The target is a PaaI family thioesterase from Eubacteriales.

Target sequence: MVDLNLLEAGNVWKFIGMEIVRNSEGRPGVQVINTNNLRQVYGAMHGGIISMAVDAAGAVVVNEHVGRDFAVSTVELKVNYLLPVIDSDIVVYAKIVKKGKRLMVTTVEVLDNMANIVAVGIVTYIVKPIDNSSK

Starting antibody Fv, numbered sequentially along each chain: VH: EVQLVESGGGLIQPGGSLRLSCAASGLPLSDYYISWVRQAPGKGLEWVSVIGQEGKTAYADSVKGRFTISRDNSKNTLYLQMNSLRAEDTAVYYCARENYAGRSWGQGTLVTVSS VL: DIQMTQSPSSLSASVGDRVTITCQASQDIKVRLNWYQQKPGKAPKLLIYDATSLQTGVPSRFSGSGSGTDFTFTISSLQPEDIATYYCQQHLRIPETFGQGTRLEIK

The two are predicted to dock like this:
């Protein structure tokens, strides 16, 4: 199992203030606090920040599933933005919907502070064994 | 600039009803979280209720089932319908926009619940 | 519900003193803490939002710090017009909650 604290220690996660959270069932997700530096010119959270959170949430779930012996990389990301994020933070939860040999497909929901779905996503990841040096 | 003006406060007997209004200018209420916050005489601030996007609402436990927050987007006005009033509901009631960039409070309206 | 505990409940200081008020949350509230000033008969006025950010038009002698559960509000050099009650408020989770207040007086 990958140490999820290692993901939080990443430079991009720190830069945007992205952290792992858990729901009441212990399921991991991602939270982004909507600070002023994350806002687009019209005052809502930038769609790029939301997309990073979608990608991160899927990566968390896939890394937890495959464990520390595999590297996980995003292949494809699609996000539909449904509501502006203005006076709210976001929490983002993913679930794996397809477990292929090398590909994992996730669906993702982005929630505001009152549990409105503000965006949805589908993200595909490739997983590869981490090679400890072999010939 | 957001301006919020409360009205509708007054003296009411226990068990009575009042409706408070909060008229907003400077931005449409439908896009924002707007709250009612109250302050009993000589006491601290207490959050009462909030309305957010898509008409979602939440209430303090002390007022659930008795108070209803709503808004009329065509009038840009927030309401608090207060039923089954109790002496402990006596307070100045403020409407407030609770976000990171433009925290604004109205001047408050006094509700007194007394025999 | 997240409980907010302010210290001290009241405070006397001289003009020019450095004043510090603390606020502790019962759970991690990240940076979602605001500081308000309230003068008698007036609505609260936002001074600091999201732990450290100074509201527009607020003098620079006011500052805030902290994250998580422990937060500090500072007046670097107390002025006579700073007599008021000060409140912290968390706004990470509904219901939003306030500290009990700190009454500040001039000696």
């Amino acid at each position: 199992m990958v140490d999820l604290n290692l993901l939080e220690a990443g430079n991009v996660w720190k830069f945007i203030g992205m952290e792992i959270v858990r729901n009441s069932e212990g399921r991991p997700g991602v939270q982004v606090i909507n600070t002023n530096n994350l806002r687009q010119v019209y005052g809502a959270m930038h769609g790029g920040i939301i997309s990073m959170a979608v990608d991160a949430a899927g990566a968390v779930v896939v890394n937890e599933h495959v464990g520390r012996d595999f590297a996980v990389s995003t292949v494809e990301l699609k996000v539909n933005y449904l509501l502006p994020v203005i006076d709210s933070d976001i929490v983002v939860y993913a679930k794996i919907v397809k477990k292929g040999k090398r590909l994992m497909v996730t669906t993702v929901e982005v929630l505001d502070n009152m549990a409105n779905i503000v965006a949805v996503g589908i993200v595909t990841y490739i997983v590869k064994p981490i090679d400890n040096s072999s010939k | 600039e957001v301006q919020l003006v409360e009205s509708g406060g007054g003296l009411i007997q226990p068990g009575g009803s009042l409706r408070l209004s909060c008229a907003a200018s400077g931005l449409p209420l439908s896009d924002y979280y707007i709250s009612w916050v109250r302050q009993a005489p000589g006491k601290g601030l207490e959050w009462v209720s909030v309305i957010g996007q898509e008409g979602k609402t939440a209430y303090a436990d002390s007022v659930k089932g008795r108070f209803t927050i709503s808004r009329d987007n065509s009038k840009n006005t927030l309401y608090l319908q207060m039923n089954s009033l109790r002496a402990e509901d006596t307070a100045v009631y403020y409407c407030a926009r609770e976000n990171y960039a433009g925290r604004s409070w109205g001047q408050g309206t006094l509700v007194t619940v007394s025999s | 519900d997240i409980q907010m505990t302010q210290s001290p409940s009241s405070l006397s200081a001289s003009v020019g003193d450095r004043v510090t008020i603390t606020c502790q949350a019962s759970q991690d509230i990240k940076v979602r803490l605001n500081w308000y000033q309230q003068k008698p008969g007036k609505a609260p006025k936002l001074l600091i939002y999201d732990a450290t950010s100074l509201q527009t038009g607020v003098p620079s002698r006011f500052s805030g710090s902290g994250s998580g559960t422990d937060f500090t509000f500072t007046i670097s050099s107390l002025q006579p017009e700073d007599i008021a009650t000060y409140y912290c408020q968390q706004h990470l989770r509904i219901p939003e909650t306030f500290g009990q207040g700190t009454r500040l007086e001039i000696k």

All structures and binding effects described here are computed; none are measured.

The first design carries VH Y100S, in CDR-H3. Its predicted affinity is higher than that of the starting Fv. VH Y100 only brushes target N34 and R39, whereas serine hydrogen-bonds to the backbone of target I86, and VL Y49 gains a hydrogen bond to target N36. The small hydroxyl side chain probably fits this spot more easily than the ring. This design becomes the baseline.

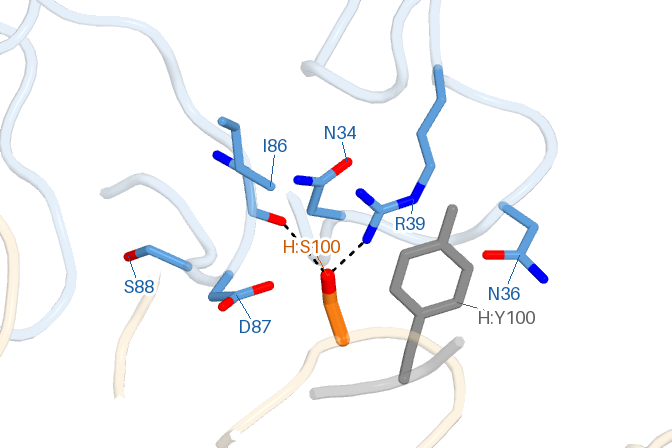
VH Y100S near target N34, R39 and I86, with the old side chain gray, the new one orange and target residues blue. Only one of the repeated predictions is pictured each time, with dashes for its possible hydrogen bonds; the text goes by what most predictions agree on, which may be fewer bonds.

With VH G52D and VL I94L together, predicted affinity holds about level. The aspartate contacts target M114 and hydrogen-bonds to N116, but sits near the like charge of target D112. VH Q53 loses its hydrogen bonds to target P84 and N116, and VL L94 makes less contact with target M114 than isoleucine does. Gains and losses may cancel, and the baseline stays.

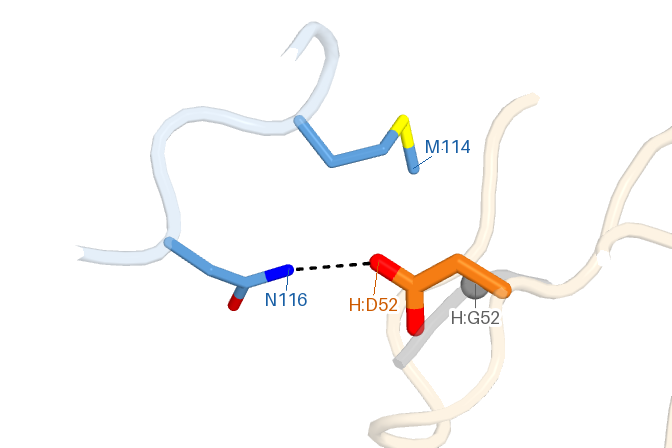
VH G52D with target M114 and N116.

The VH Y33H design is predicted to bind less tightly than the baseline. This CDR-H1 tyrosine lies against target D87, S88, N113 and M114 and hydrogen-bonds to D112. Histidine keeps the backbone hydrogen bond to target D87 and adds a bond to N113, but loses the S88 and D112 contacts. The smaller ring seems unable to span both target loops as fully, and tyrosine stays.

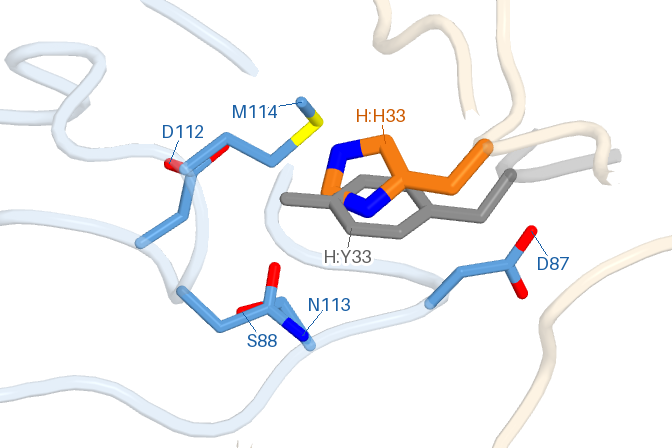
VH Y33H with target D87, S88, D112, N113 and M114.

Pairing VH R103N with VL I94F gives a higher computed affinity than the baseline. Neither residue at VH 103 has a steady target contact. VL F94, in CDR-L3, rests on target M114 as isoleucine does, and an aromatic face is a plausible partner for methionine. VH Y33 switches its hydrogen bond from target D112 to S88, and VL Y49 loses its bond to target N36. Neither mutation can be credited alone, and both enter the baseline.

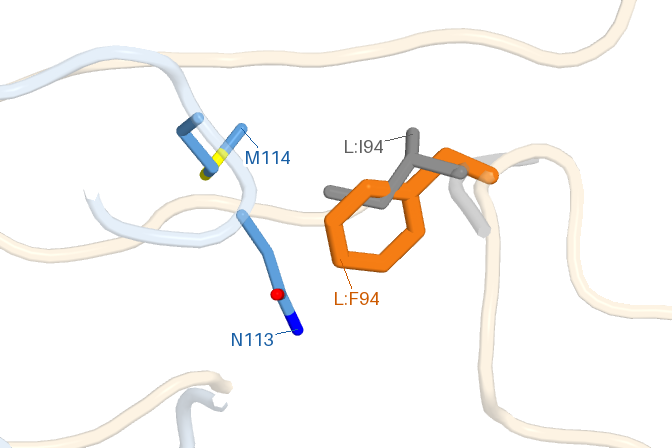
VL I94F with target N113 and M114.

As a result of VL F94L, predicted affinity decreases. Leucine still touches target M114, while the VH Y33 hydrogen bond returns from target S88 to D112. The contacts change little, but the result suggests that a broad ring covers the methionine better than a branched aliphatic chain. Phenylalanine is retained.

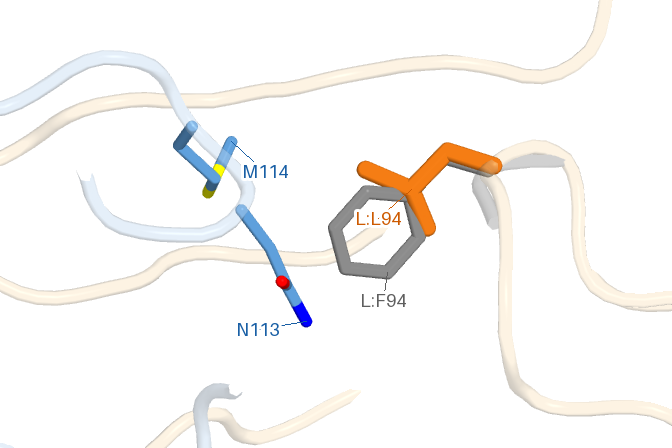
VL F94L with target N113 and M114.

A design combining VL V31Y and VL F94L is expected to bind far less tightly than the baseline. The tyrosine presses against target I33 and T35, which valine only grazes, but neighboring VL K30 loses its contact with target I33. Since VL F94L alone costs less, the extra loss probably comes from the bulky ring disturbing CDR-L1. Both mutations are dropped.

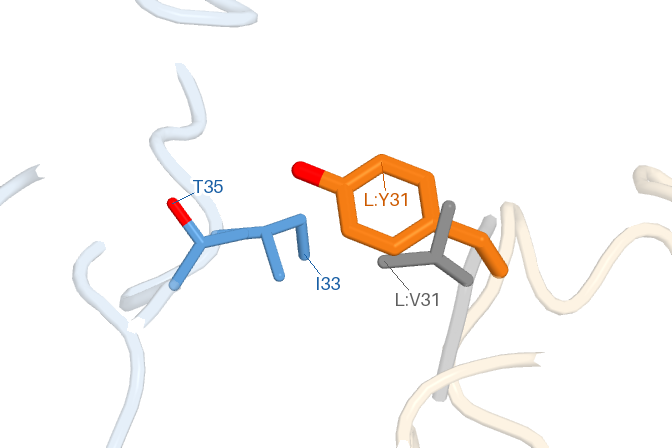
VL V31Y with target I33 and T35.

For VH V50L with VL R32I, modelled affinity is far lower than the baseline's. Leucine makes fuller contact with target M114. Isoleucine stays against target I33, but gives up the arginine's salt bridge to target D89 and hydrogen bond to the N34 backbone. VL Y49 and D50 pick up contacts around target T35 and N36. The lost salt bridge is a likely cause, though the pair does not isolate it. Neither is kept.

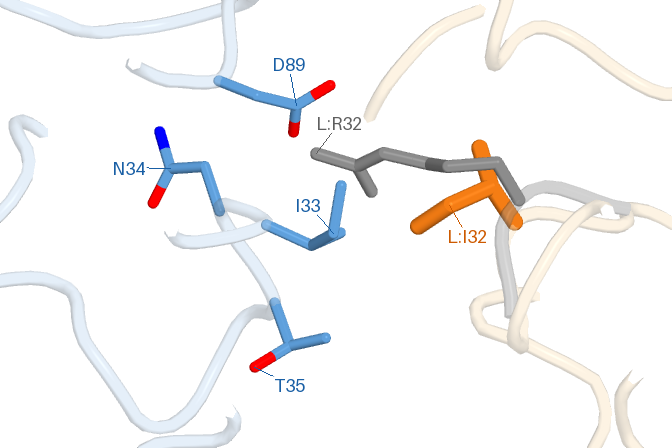
VL R32I with target I33, N34, T35 and D89.

With VH V50P and VH S100N, predicted affinity falls sharply. Proline contacts target M114, and asparagine hydrogen-bonds to target R39 and the N34 backbone, where serine by now only skims R39. However, VH Y33 comes away from target S88 and N113. Proline may distort the strand leading into CDR-H2, though either mutation could be responsible. The baseline stands.

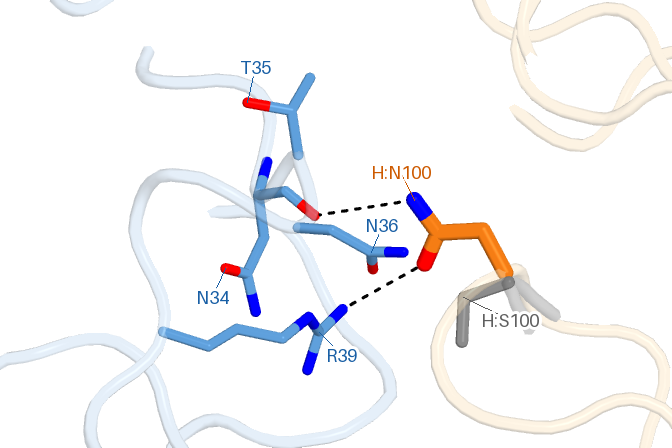
VH S100N with target N34, T35, N36 and R39.

The VH A58K design is predicted to bind about as tightly as the baseline. The longer side chain reaches target M114, which alanine hardly meets, and VH V50 also closes on that methionine. Extra contact here seems to add little, and the mutation is not carried forward.

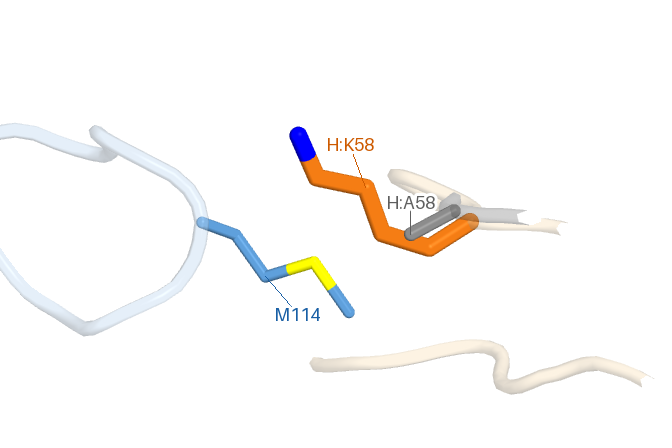
VH A58K with target M114.

Computed affinity for VH N99D is also about the same as the baseline's. This CDR-H3 asparagine hydrogen-bonds to the backbone of target D87. Aspartate loses that bond and brings a negative charge beside D87, but forms a salt bridge with target R39, while VH S100 and A101 gain backbone hydrogen bonds to target N36. The trade appears even, so asparagine stays.

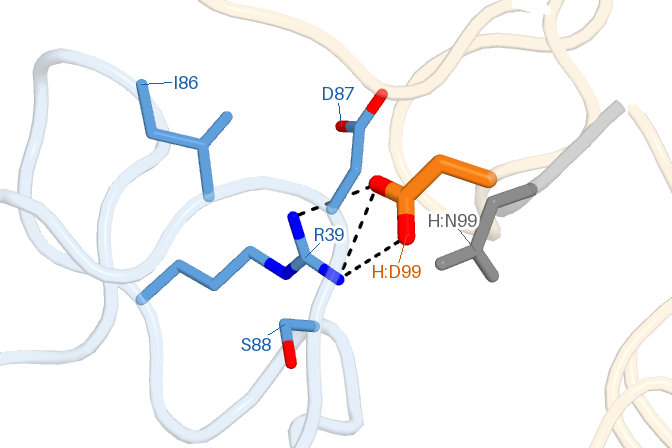
VH N99D with target R39, I86 and D87.

As a result of VH R97L, predicted affinity decreases. The arginine forms a salt bridge with target D87, whereas leucine has no steady target contact. VH N99 also loses its hydrogen bond to the target D87 backbone. The arginine likely both complements the acid and helps position CDR-H3, and it is retained.

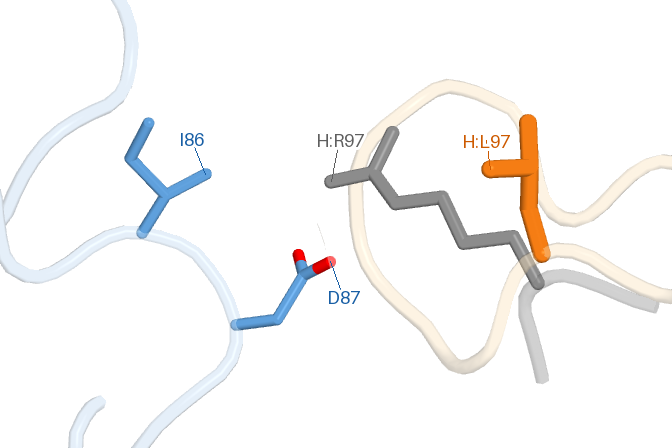
VH R97L with target I86 and D87.

The design with VH Y33P and VH N99D is expected to bind less tightly than the baseline. Proline has no backbone NH to donate to target D87, and of the tyrosine's contacts it keeps only the packing on that residue. VH K56 loses its hydrogen bonds to target M114 and N116, gaining one to A115. VH D99 again pairs with target R39. Because VH N99D alone is about neutral, proline is the probable cause. Both are discarded.

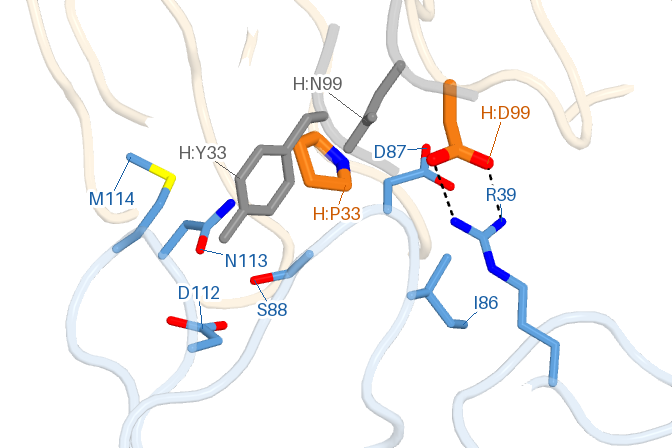
VH Y33P and VH N99D with target R39, D87, S88, N113 and M114.

With VL H91L and VL E96Y, both in CDR-L3, modelled affinity is higher than the baseline's. Neither original residue has a steady target contact, nor does the leucine. The tyrosine just reaches target D87 and N113, and VH V50 settles against target M114. These small changes do not explain the gain well. Removing a negative charge near target D87 may help, as may better packing within the Fv. The pair joins the baseline.

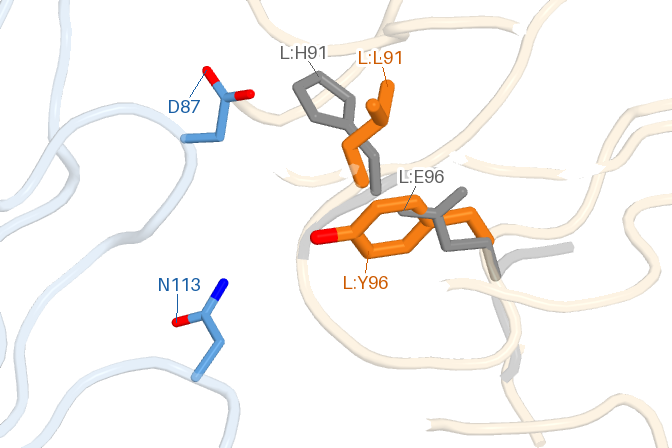
VL E96Y and VL H91L with target D87 and N113.

Under the charge reversal VH E54K, predicted affinity holds about steady. Glutamate and lysine both lie along target L83 and N116. This CDR-H2 position seems to contribute through the length of its side chain more than its charge. The baseline is unchanged.

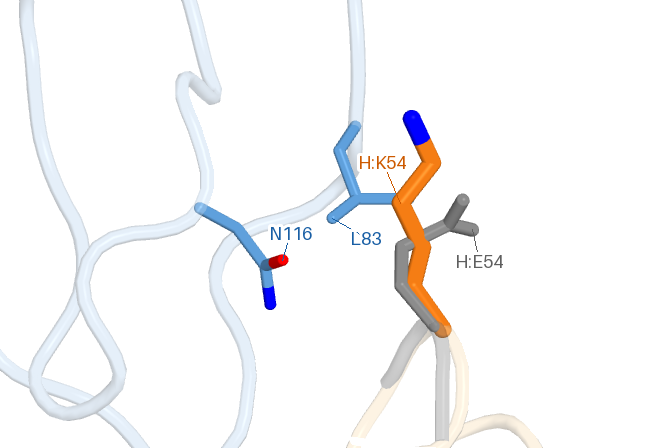
VH E54K with target L83 and N116.

The design carrying VH R97Y and VH N99Y is predicted to bind less tightly than the baseline. Both rings contact target D87, and VH Y97 hydrogen-bonds to it, but the salt bridge and the asparagine's bond to the target backbone are gone. VH Y33 also loses its bond to target S88 and its contact with N113. As with VH R97L, a neutral residue appears to be a poor substitute for arginine, although the second mutation may contribute. Neither is adopted.

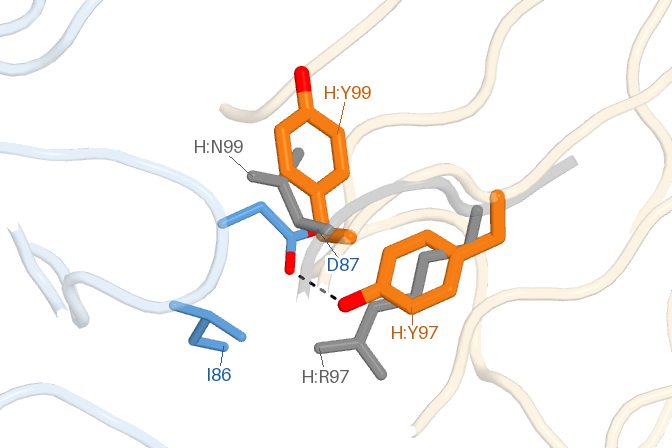
VH R97Y and VH N99Y with target I86 and D87.

For VH Y33M with VH K56D, computed affinity is far lower than the baseline's. Methionine keeps its hold on target D87 but loses S88, N113 and M114. Aspartate still hydrogen-bonds to target N116, but loses the lysine's bond to the M114 backbone and places a negative charge near target D112. Reduced coverage and charge repulsion may both contribute, and the baseline stays.

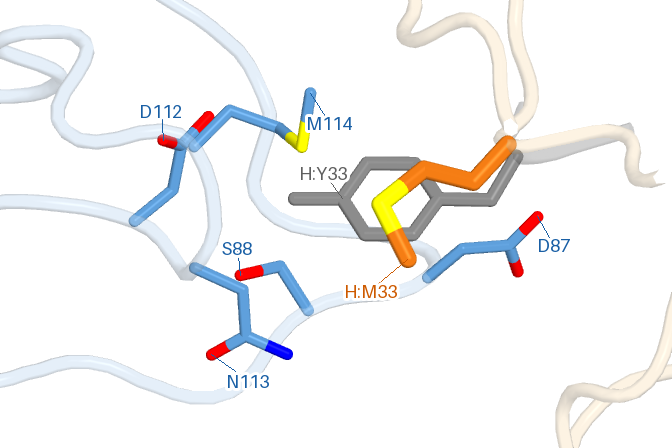
VH Y33M with target D87, S88, D112, N113 and M114.

As a result of VL R32Y, predicted affinity drops steeply. Tyrosine contacts target I33 and hydrogen-bonds to the N34 backbone, but cannot replace the salt bridge to target D89. Relieving the arginine's like-charge approach to target R39 does not appear to compensate. With the earlier VL R32I design, this points to the positive charge as the important feature. Arginine is kept.

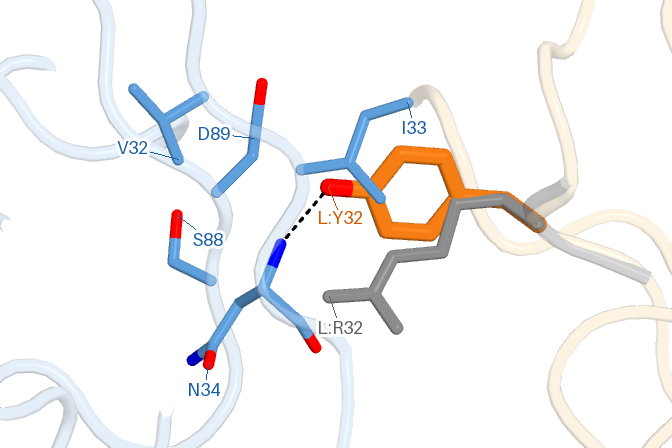
VL R32Y with target I33, N34 and D89.

The best design overall carries VH Y100S and R103N with VL H91L, I94F and E96Y. It is predicted to bind far better than the starting Fv, and its modelled interface is confident.

Final sequence: VH: EVQLVESGGGLIQPGGSLRLSCAASGLPLSDYYISWVRQAPGKGLEWVSVIGQEGKTAYADSVKGRFTISRDNSKNTLYLQMNSLRAEDTAVYYCARENSAGNSWGQGTLVTVSS VL: DIQMTQSPSSLSASVGDRVTITCQASQDIKVRLNWYQQKPGKAPKLLIYDATSLQTGVPSRFSGSGSGTDFTFTISSLQPEDIATYYCQQLLRFPYTFGQGTRLEIK

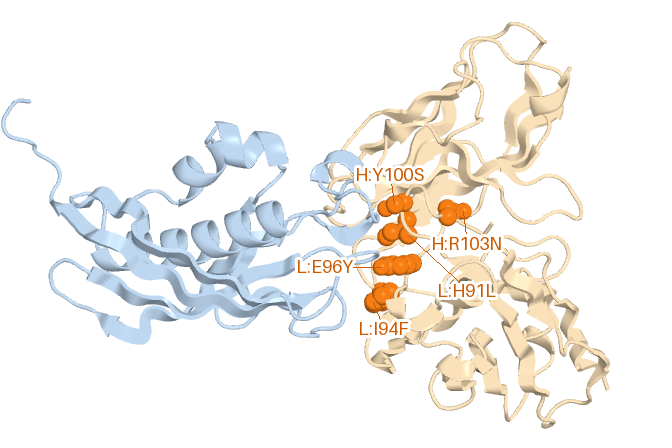
The final complex, with the target pale blue, the binder pale orange and side chains that differ from the start as orange spheres.

Against this target, the predictions favor positive charges facing its acidic residues: arginine at VH 97 for target D87, and arginine at VL 32 for target D89. VL K30 similarly pairs with target E19, though it is never varied. They favor tyrosine at VH 33, bridging the target loops at D87–S88 and N113–M114, and phenylalanine over leucine at VL 94, against target M114. VH Y32 packs on target I86 and D87, while VH Q53 and K56 supply hydrogen bonds around target P84, M114 and N116. Serine is preferred to tyrosine at VH 100, and VL L91 with Y96 is favored as a pair. VH 54 and 58 tolerate lysine, and VH 99 tolerates aspartate.

The predictions argue against neutralizing either arginine, replacing VH Y33 with a smaller or non-aromatic residue, and probably adding bulk at VL 31. Replacing VH V50 or putting an acid at VH 56 also warrants caution, although these mutations appear only in pairs. Added contacts do not, in these models, make up for a lost salt bridge to target D87 or D89.